Designing a minibinder against a Streptomyces DUF6415 protein

The surface covered by this binder is largely helical and rich in arginine, with nonpolar side chains and a few acidic ones lying among the positive charges. It belongs to a DUF6415 family natural product biosynthesis protein from Streptomyces luteireticuli. Every structure and effect described here came from computational prediction, and none was measured.

Target sequence: MNRPVAGADGDVPVIAPMLTGDTRPVDLVTIRATADRALQERASVPRRAEVRELTSALHEHLVLLVEAAQHRRDEAKGEARRHWAAVLNRGQMDLARRGNTGQSAVQYLQEIARTCRYLTDLLAR

Starting binder, 83 residues: SILEEFRKKYEILKKIVNKLVDNKISPEDKEKLEQFLEEIEDLIDILEKVEEEGNEEGIEDMPYFITDYFDDLIIYIFSIIEN

Computed backbone of the complex, before any changes:
């Protein structure tokens, strides 16, 4: 019904626990750890394969986080609702820009990692 | 403080946006610029409340998140100017 705007449908829709409004702590911990890996300080530029793998994982994570944020926004009122709305809009912009920006691949990875980490921490409150 | 820095940056960018709006930009660009400013202001206001209440756990990334939002606005402004 209210499907995410991301343009890719897989062969089989995956209905995650977040569609029911249920957010498991293990899922958030895993997503946060992946975002932390993407944001860790490095002495050298990460390998192209690692950038692609982390970007793909975080993109899939962000889809789930955006769905959870939509539920939280719908339940929220006043300032909390405006906060969720701004964060949601940012997450949706990140999803729409995958691979279609003037940014470097590393810059995009770091951007979605920060969005994922912020959403994860906000959902865990 | 980071809050003071964000308020200063917001005011500077708001002045730039107002000048762009006054100089004949598309209605779509105007609406998007105004949306950026509104959302950034909302996030800064929320950060201020969080700092006043001392409830900073779970929002450590908020300044980075706001910085990314500022960066997106700046990029969008340059795209308008360069066109």
């Amino acid at each position: 019904m209210n499907r995410p705007v991301a343009g890719a449908d897989g062969d089989v829709p995956v209905i995650a626990p977040m569609l029911t409004g249920d957010t498991r702590p293990v899922d958030l911990v895993t997503i946060r750890a992946t975002a932390d890996r993407a944001l860790q300080e490095r002495a050298s530029v990460p390998r192209r394969a690692e950038v692609r793998e982390l970007t793909s994982a975080l993109h899939e994570h962000l889809v789930l986080l955006v769905e959870a944020a939509q539920h939280r926004r719908d339940e929220a009122k006043g300032e909390a609702r405006r906060h969720w709305a701004a964060v949601l809009n940012r997450g949706q912009m990140d999803l729409a820009r995958r691979g279609n920006t003037g940014q470097s691949a590393v810059q995009y990875l770091q951007e979605i990692a920060r969005t994922c980490r912020y959403l994860t921490d906000l959902l865990a409150r | 403080s980071i809050l003071e820095e964000f308020r200063k940056k917001y005011e500077i960018l708001k002045k730039i946006v107002n000048k762009l709006v006054d100089n004949k930009i598309s209605p779509e660009d105007k609406e998007k610029l105004e949306q950026f400013l509104e959302e950034i202001e909302d996030l800064i206001d929320i950060l201020e409340k969080v700092e006043e209440e001392g409830n900073e756990e779970g929002i450590e990334d908020m300044p980075y998140f706001i910085t990314d939002y500022f960066d997106d606005l700046i990029i969008y402004i340059f795209s308008i100017i360069e066109n």

In the starting model, the binder's second helix lay along target residues Glu79 to Asn89. Its third helix crossed target Val87, Met93 and Tyr118 and reached the surrounding arginines. Each variant was made from, and compared with, the best design so far, called the reference. All mutations were in the binder.

1. Leu43 to Phe had a negative predicted effect. The leucine, in the second helix, had rested against target Ala86. The variant gave no reliable model of the complex, so poor accommodation of the larger ring was only a possible explanation.

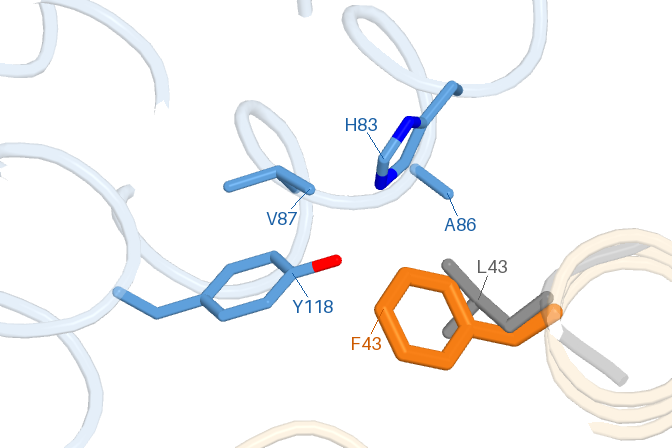
Leu43 to Phe near target His83, Ala86, Val87 and Tyr118, with the old side chain in gray, the new one in orange and target residues in blue. The close-ups each come from a single predicted structure, whose polar contacts are dashed; a bond that most other predictions lack is treated as absent in the text.

2. Ile46 to Asn, Ile59 to Phe, Phe65 to Met and Asp68 to Glu were made together, and the predicted effect was negative. In the reference, Ile46 had touched target Glu79 and His83, Ile59 had met Arg125, and Asp68 had formed a salt bridge with Arg114. Binder Phe65 had nestled among target Val87, Arg90, Thr115 and Tyr118. The variant could not be placed with confidence, and no single mutation could be blamed.

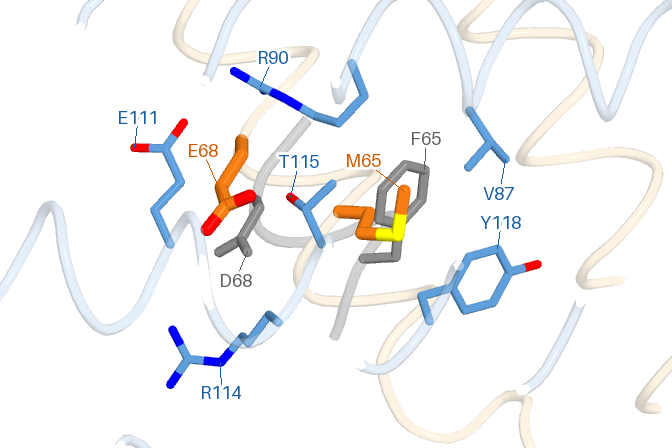
Phe65 to Met and Asp68 to Glu, with target Val87, Arg90, Arg114 and Tyr118.

3. For Asp68 to Ile, the predicted effect was strongly negative. Isoleucine has no charge with which to replace the aspartate's salt bridge to target Arg114. That loss plausibly mattered, although no dependable arrangement emerged to confirm it.

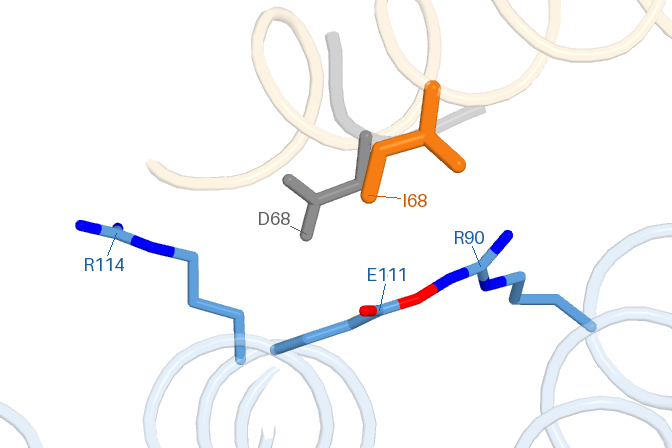
Asp68 to Ile beside target Arg90, Glu111 and Arg114.

4. Asp68 to Glu, this time alone, had a large negative predicted effect, and the binder's placement was uncertain. Glutamate keeps the charge that had paired with target Arg114 but carries it one carbon farther out. The inference was that this position needed the right reach as well as the right charge.

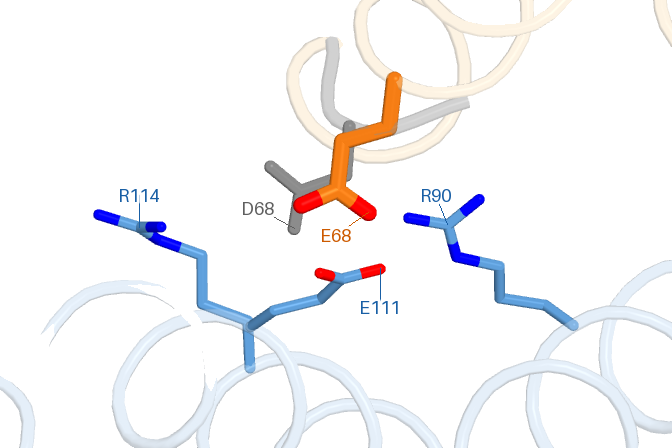
Asp68 to Glu beside target Arg90, Glu111 and Arg114.

5. With Leu43 to Tyr, the predicted effect was negative. As with phenylalanine, no trustworthy complex was obtained. Both results suggested that an aromatic ring suited the spot opposite target Ala86 less well than leucine did.

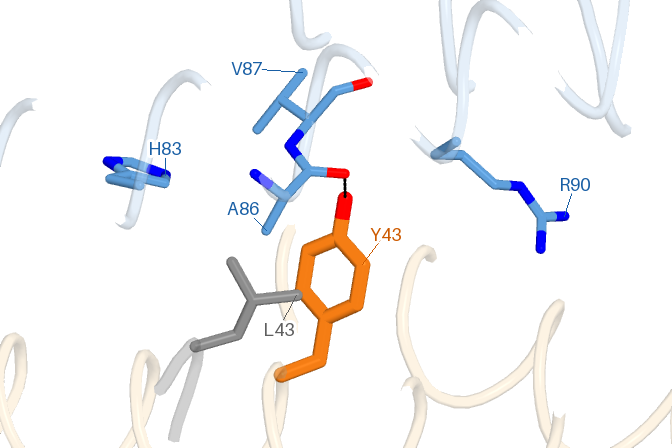
Leu43 to Tyr near target His83, Ala86, Val87 and Arg90.

6. Met62 to Tyr combined with Asp68 to Gln gave a strongly negative predicted effect. The flexible methionine had lain against target Tyr118, and the aspartate had paired with Arg114. The new contacts could not be read reliably. Removing the charge at binder position 68 might have been enough, so the tyrosine's share remained unknown.

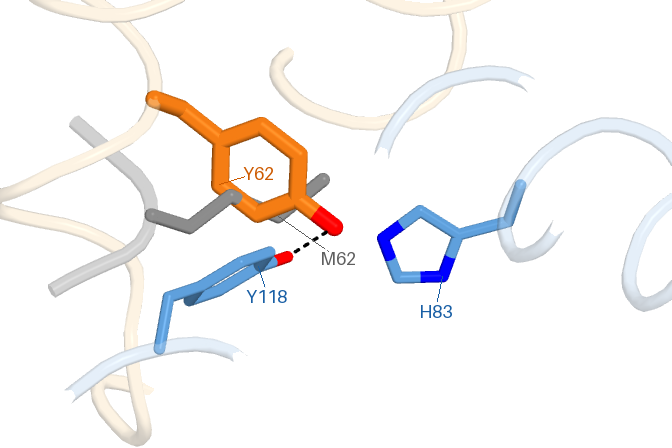
Met62 to Tyr with target His83 and Tyr118.

7. Glu39 to Ser produced a large positive predicted effect. The glutamate, in the second helix, had touched target Ala86 and Asn89 and hydrogen-bonded to the latter, whereas serine touched only Ala86. Binder Gln35 now settled against target Asn89, and binder Tyr69 gained a hydrogen bond to the backbone of target Ala86. The smaller side chain apparently let its neighbors fit better, which outweighed the loss of its own hydrogen bond. This variant became the reference.

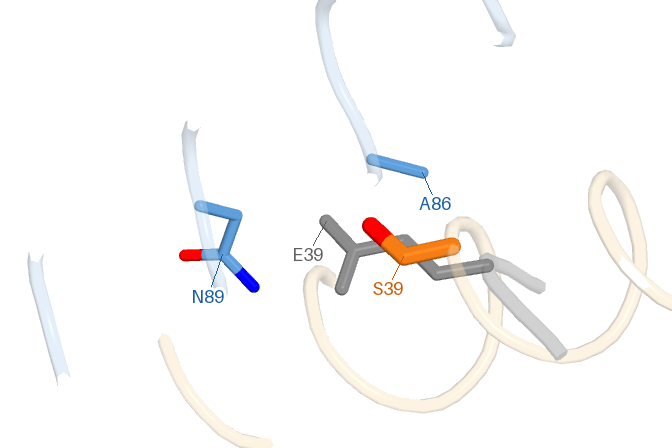
Glu39 to Ser opposite target Ala86 and Asn89.

8. The predicted effect of Lys49 to Glu with Tyr69 to Ala was strongly negative. Lysine had formed a salt bridge with target Glu79; glutamate put a like charge there, though it also paired with target Arg82. Tyrosine had covered target Ala86, Arg90 and Met93 and hydrogen-bonded to Asn89 and the Ala86 backbone, while alanine retained only the Arg90 contact. Binder Gln35 and Ser39 also lost contacts. Both the repulsion and the missing ring could have contributed.

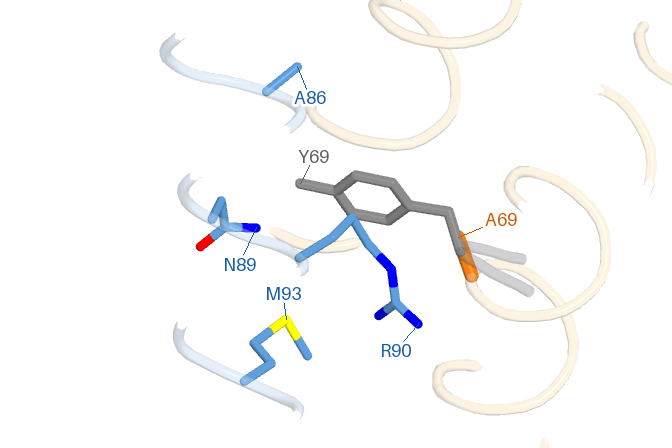
Tyr69 to Ala with target Ala86, Asn89, Arg90 and Met93.

9. Asp42 to Glu, Met62 to Leu, Asp68 to Pro and Asp72 to Met together had a large negative predicted effect. In the reference, Asp42 had paired with target Arg82, Asp68 with Arg90 and Arg114, and Asp72 with Arg97, while Met62 lay against Tyr118. No credible complex resulted. Lost charge pairing was one likely cause, and proline, which tends to disrupt helices, was another.

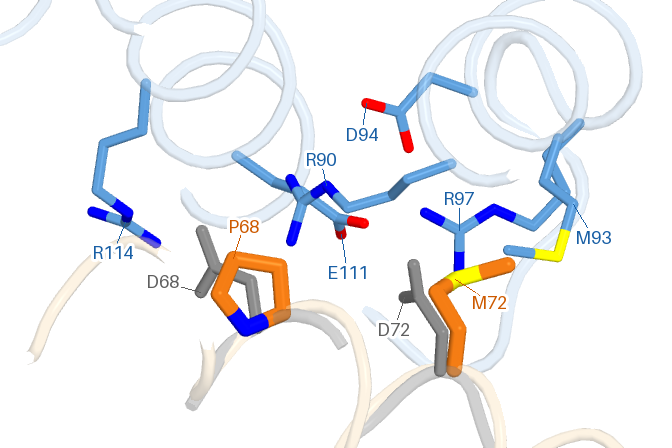
Asp72 to Met and Asp68 to Pro, with the variant overlaid on the earlier design's pose near target Arg90, Arg97 and Arg114.

10. For Gly58 to Met, the predicted effect was neutral. Glycine, in the third helix, had only grazed target Asp121 and Arg125. Methionine lay against Arg125, but binder Asp68 stopped packing against target Arg90, so gain and loss may have canceled. The reference was unchanged.

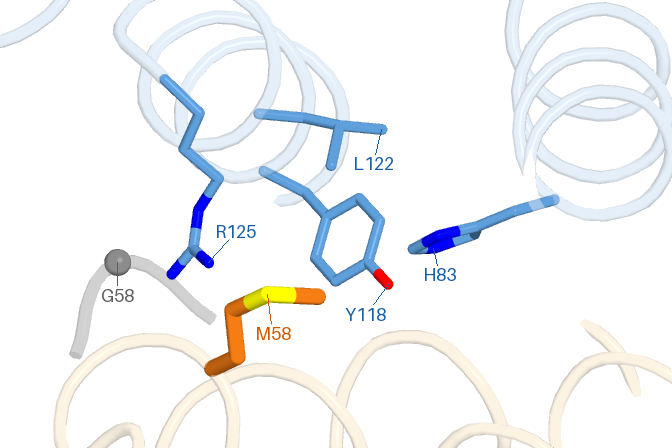
Gly58 to Met near target Tyr118, Leu122 and Arg125, with the old binder overlaid on the new pose.

11. Gln35 to Leu, Glu57 to Thr, Gly58 to Met and Tyr64 to His jointly had a positive predicted effect. Leu35 stayed against target Asn89 without glutamine's hydrogen bond, and His64 touched target Arg114 as tyrosine had. Binder residue 57, previously only brushing target Arg125, made a backbone hydrogen bond to it. Met58 found no lasting contact, while binder Ile59 gained one with target Leu122. The credit could not be divided, and all four mutations passed into the new reference.

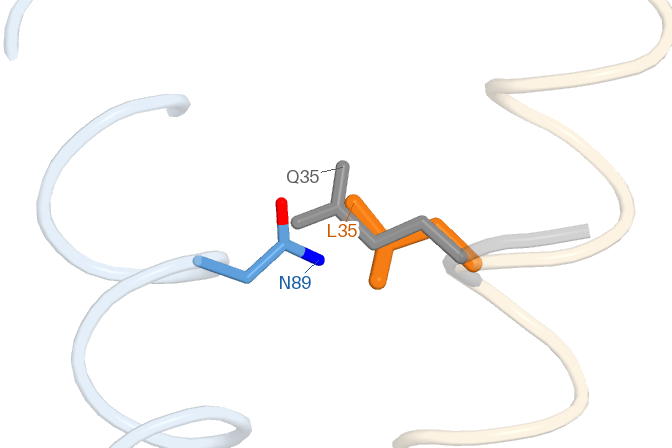
Gln35 to Leu beside target Asn89.

12. Lys49 to Leu, Asp68 to Met, Tyr69 to Arg and Asp72 to Pro came next, with a strongly negative predicted effect. They removed the side chains that had made salt bridges to target Glu79, Arg114, Arg90 and Arg97, along with the ring that had covered Met93. They also put a positive charge opposite an arginine-rich surface and a proline in a helix. Any of these could have hurt, and the model was too uncertain to distinguish them.

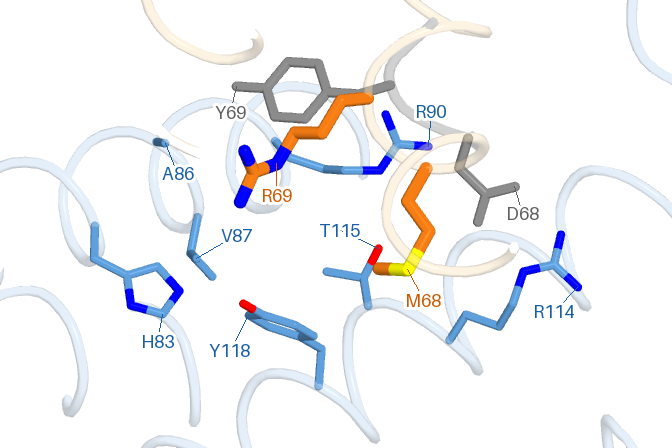
Tyr69 to Arg and Asp68 to Met, with the variant overlaid on the earlier design's pose near target Ala86, Arg90, Arg114 and Tyr118.

13. With Asn55 to Ala, Met62 to Val, Asp68 to Ser and Asp72 to Leu, the predicted effect was negative. Loop position 55 stayed clear of the target, and Val62 still touched target Tyr118. Ser68 traded the salt bridge to target Arg114 for hydrogen bonds to Arg90 and Glu111. Leu72 leaned on target Arg97 but could not replace the salt bridges to it and Arg90. The binder shifted, gaining hydrogen bonds to target Asn89 and Asp121 while losing packing along its second helix. The new contacts seemingly failed to compensate.

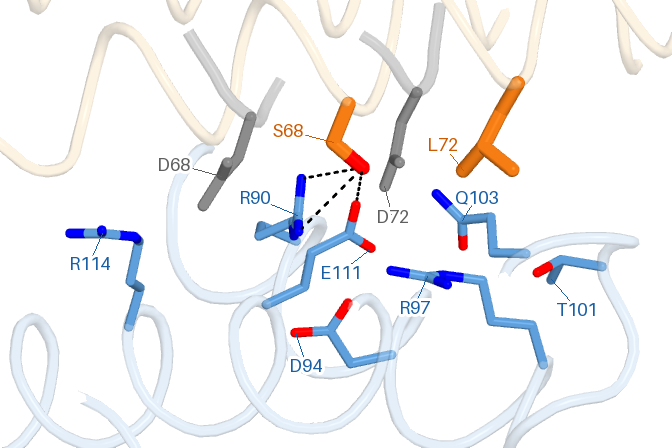
Asp72 to Leu and Asp68 to Ser among target Arg90, Arg97, Glu111 and Arg114.

14. For Asp45 to Lys with Ile46 to Ala, the predicted effect was positive. Position 45 made no persistent target contact in either form, and Ala46 kept isoleucine's contact with target His83 while giving up Glu79. Elsewhere, binder Glu53 gained a salt bridge to target Arg125, and binder Met58 settled against target Tyr118 and Arg125. Some contacts disappeared, including the backbone hydrogen bond from binder Thr57. A smaller residue at 46 may have let the helices seat differently, but neither mutation was tested alone. Both were carried into the new reference.

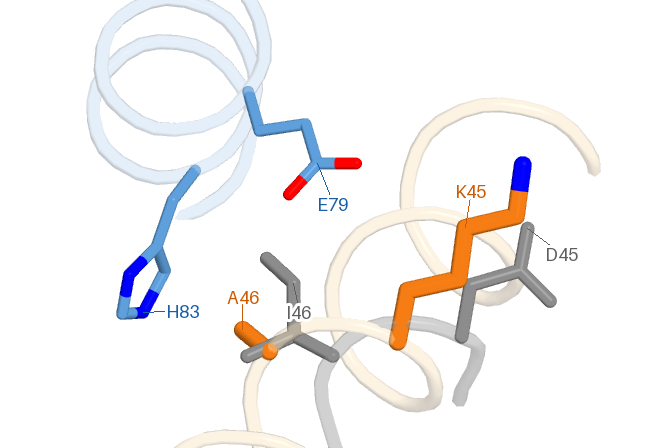
Ile46 to Ala and Asp45 to Lys near target Glu79 and His83.

15. Lys24 to Gly, Leu43 to Phe, Ile59 to Ala and Asp72 to Leu had a large negative predicted effect. Positions 24 and 59 had no stable target contact before or after. Phe43 reached beyond target Ala86 to His83 and Val87, while binder Met62 lost its contact with His83. Leu72 again gave up the salt bridges to target Arg90 and Arg97, although binder Asp68 picked up one with Arg90. Binder Asp61 also parted from target Arg32. The ring and the lost charge were both plausible causes.

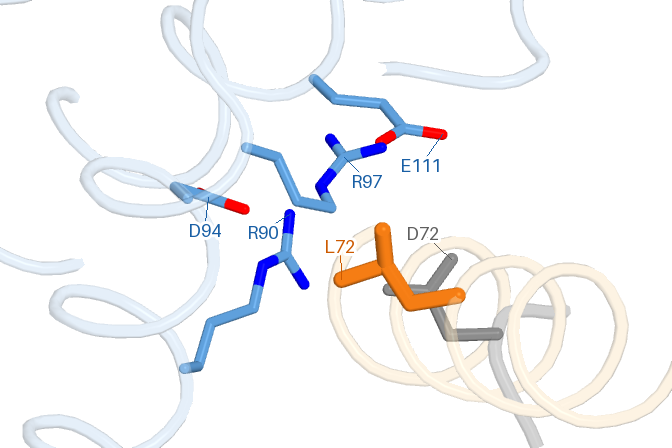
Asp72 to Leu with target Arg90, Asp94, Arg97 and Glu111.

16. Phe36 to Met, Met58 to Arg, Asp61 to Ser and Asp68 to Leu gave a strongly negative predicted effect. Met36 lost phenylalanine's contact with target Met93. Arg58 only skimmed target Arg125, a like charge, where methionine had covered Tyr118, Asp121 and Arg125. Ser61 hydrogen-bonded to target Asp121 but gave up salt bridges to Arg32 and Arg117, and Leu68 touched target Arg114 without pairing with it. Binder Ile59 gained packing while the second helix lost some. The combined loss of charge complementarity probably contributed.

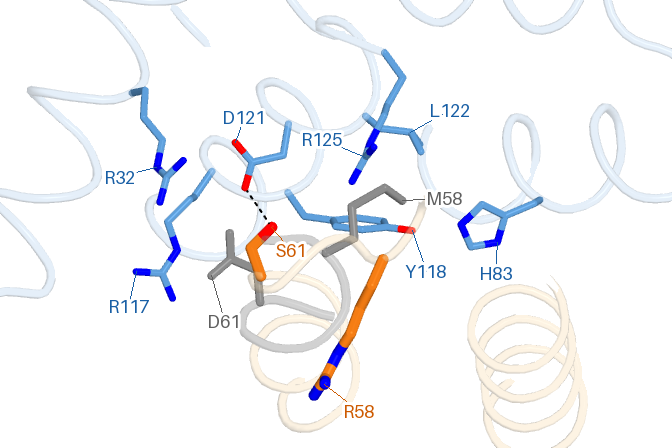
Asp61 to Ser and Met58 to Arg near target Arg32, Arg117, Tyr118, Asp121 and Arg125.

17. On its own, Met62 to Val had a large negative predicted effect. Methionine had spanned target His83 and Tyr118, whereas the shorter, branched valine reached only Tyr118. The neighboring binder Asp61 lost its salt bridge to target Arg32. Methionine's length and flexibility appeared to suit this space.

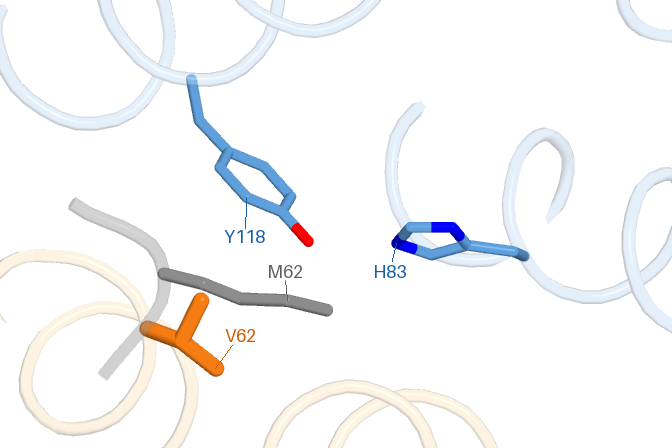
Met62 to Val with target His83 and Tyr118.

18. The predicted effect of Asp68 to Ser alone was strongly negative. Aspartate had made a salt bridge with target Arg114 and a backbone hydrogen bond with Arg90, but serine scarcely reached Arg90 and no longer engaged Arg114. The links from binder Asp61 to target Arg32 and binder Met62 to target His83 also vanished. Alongside the isoleucine and glutamate results, this suggested a need for a side chain both short and acidic. Variant 13 had included this mutation and Met62 to Val yet suffered less against its own reference, a caution against simply adding effects.

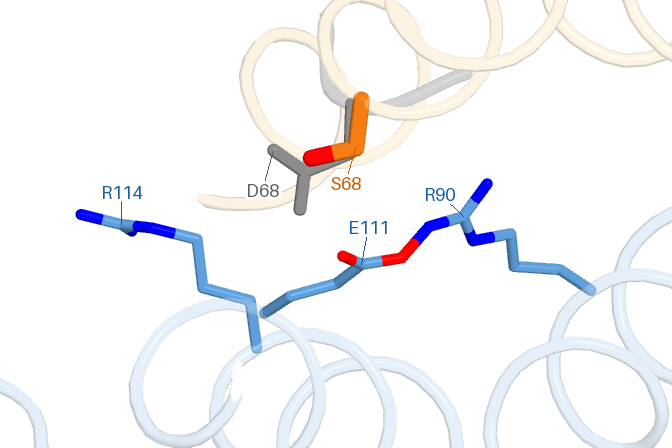
Asp68 to Ser beside target Arg90, Glu111 and Arg114.

19. Leu43 to Phe with Asn55 to Glu had a large negative predicted effect. Glu55 lost asparagine's faint contact with target Arg125, and binder Glu53 lost its salt bridge there. As in variant 15, Phe43 touched target His83, Ala86 and Val87, while binder Met62 lost target His83 and binder Asp61 lost target Arg32. The repeated pattern suggested that the ring gained contacts at its neighbors' expense, though Glu55 may have shared the blame.

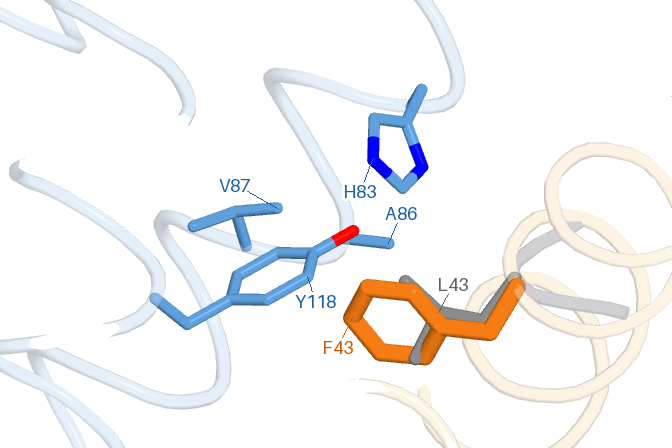
Leu43 to Phe near target His83, Ala86, Val87 and Tyr118.

The best design overall was variant 14, which was predicted to be far better than the start and had a confidently modelled interface. It carried Gln35 to Leu, Glu39 to Ser, Asp45 to Lys, Ile46 to Ala, Glu57 to Thr, Gly58 to Met and Tyr64 to His.

Final binder: SILEEFRKKYEILKKIVNKLVDNKISPEDKEKLELFLESIEDLIKALEKVEEEGNETMIEDMPHFITDYFDDLIIYIFSIIEN

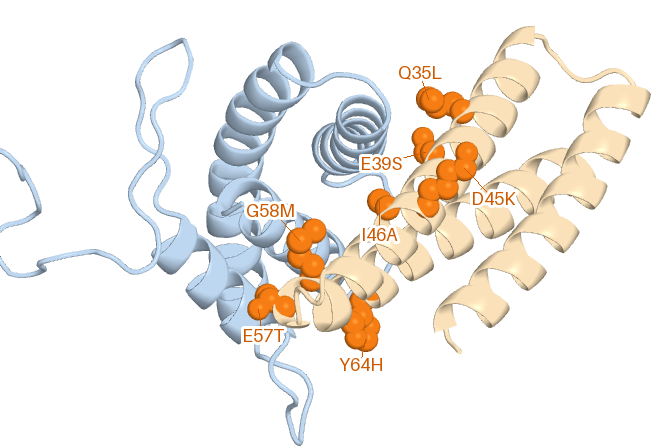
The whole final complex, with the target in pale blue, the binder in pale orange and side chains that differ from the start as orange spheres.

Against this target, the predictions favored a nonpolar center bordered by acidic side chains. In the center, binder Met62 spanned target His83 and Tyr118, binder Phe65 sat among target Val87, Arg90, Thr115 and Tyr118, and binder Tyr69 combined packing on target Met93 with hydrogen bonds to Ala86 and Asn89. Around it, binder Asp42 paired with target Arg82, Glu53 with Arg125, Asp61 with Arg32 and Arg117, Asp68 with Arg114, and Asp72 with Arg90 and Arg97. Single mutations supported aspartate at 68 and methionine at 62 directly; the case for the others rested on modelled contacts and combined mutations.

Along the binder's second helix, the predictions favored modest side chains facing target His83 and Ala86: serine at 39, leucine at 43 and, less certainly, alanine at 46. They disfavored aromatic rings at 43, valine at 62 and every replacement tried at 68, even glutamate. Variants that removed the acid at 61 or 72, removed the ring at 65 or 69, or put proline in the third helix also fared poorly in the models, though always with other mutations present.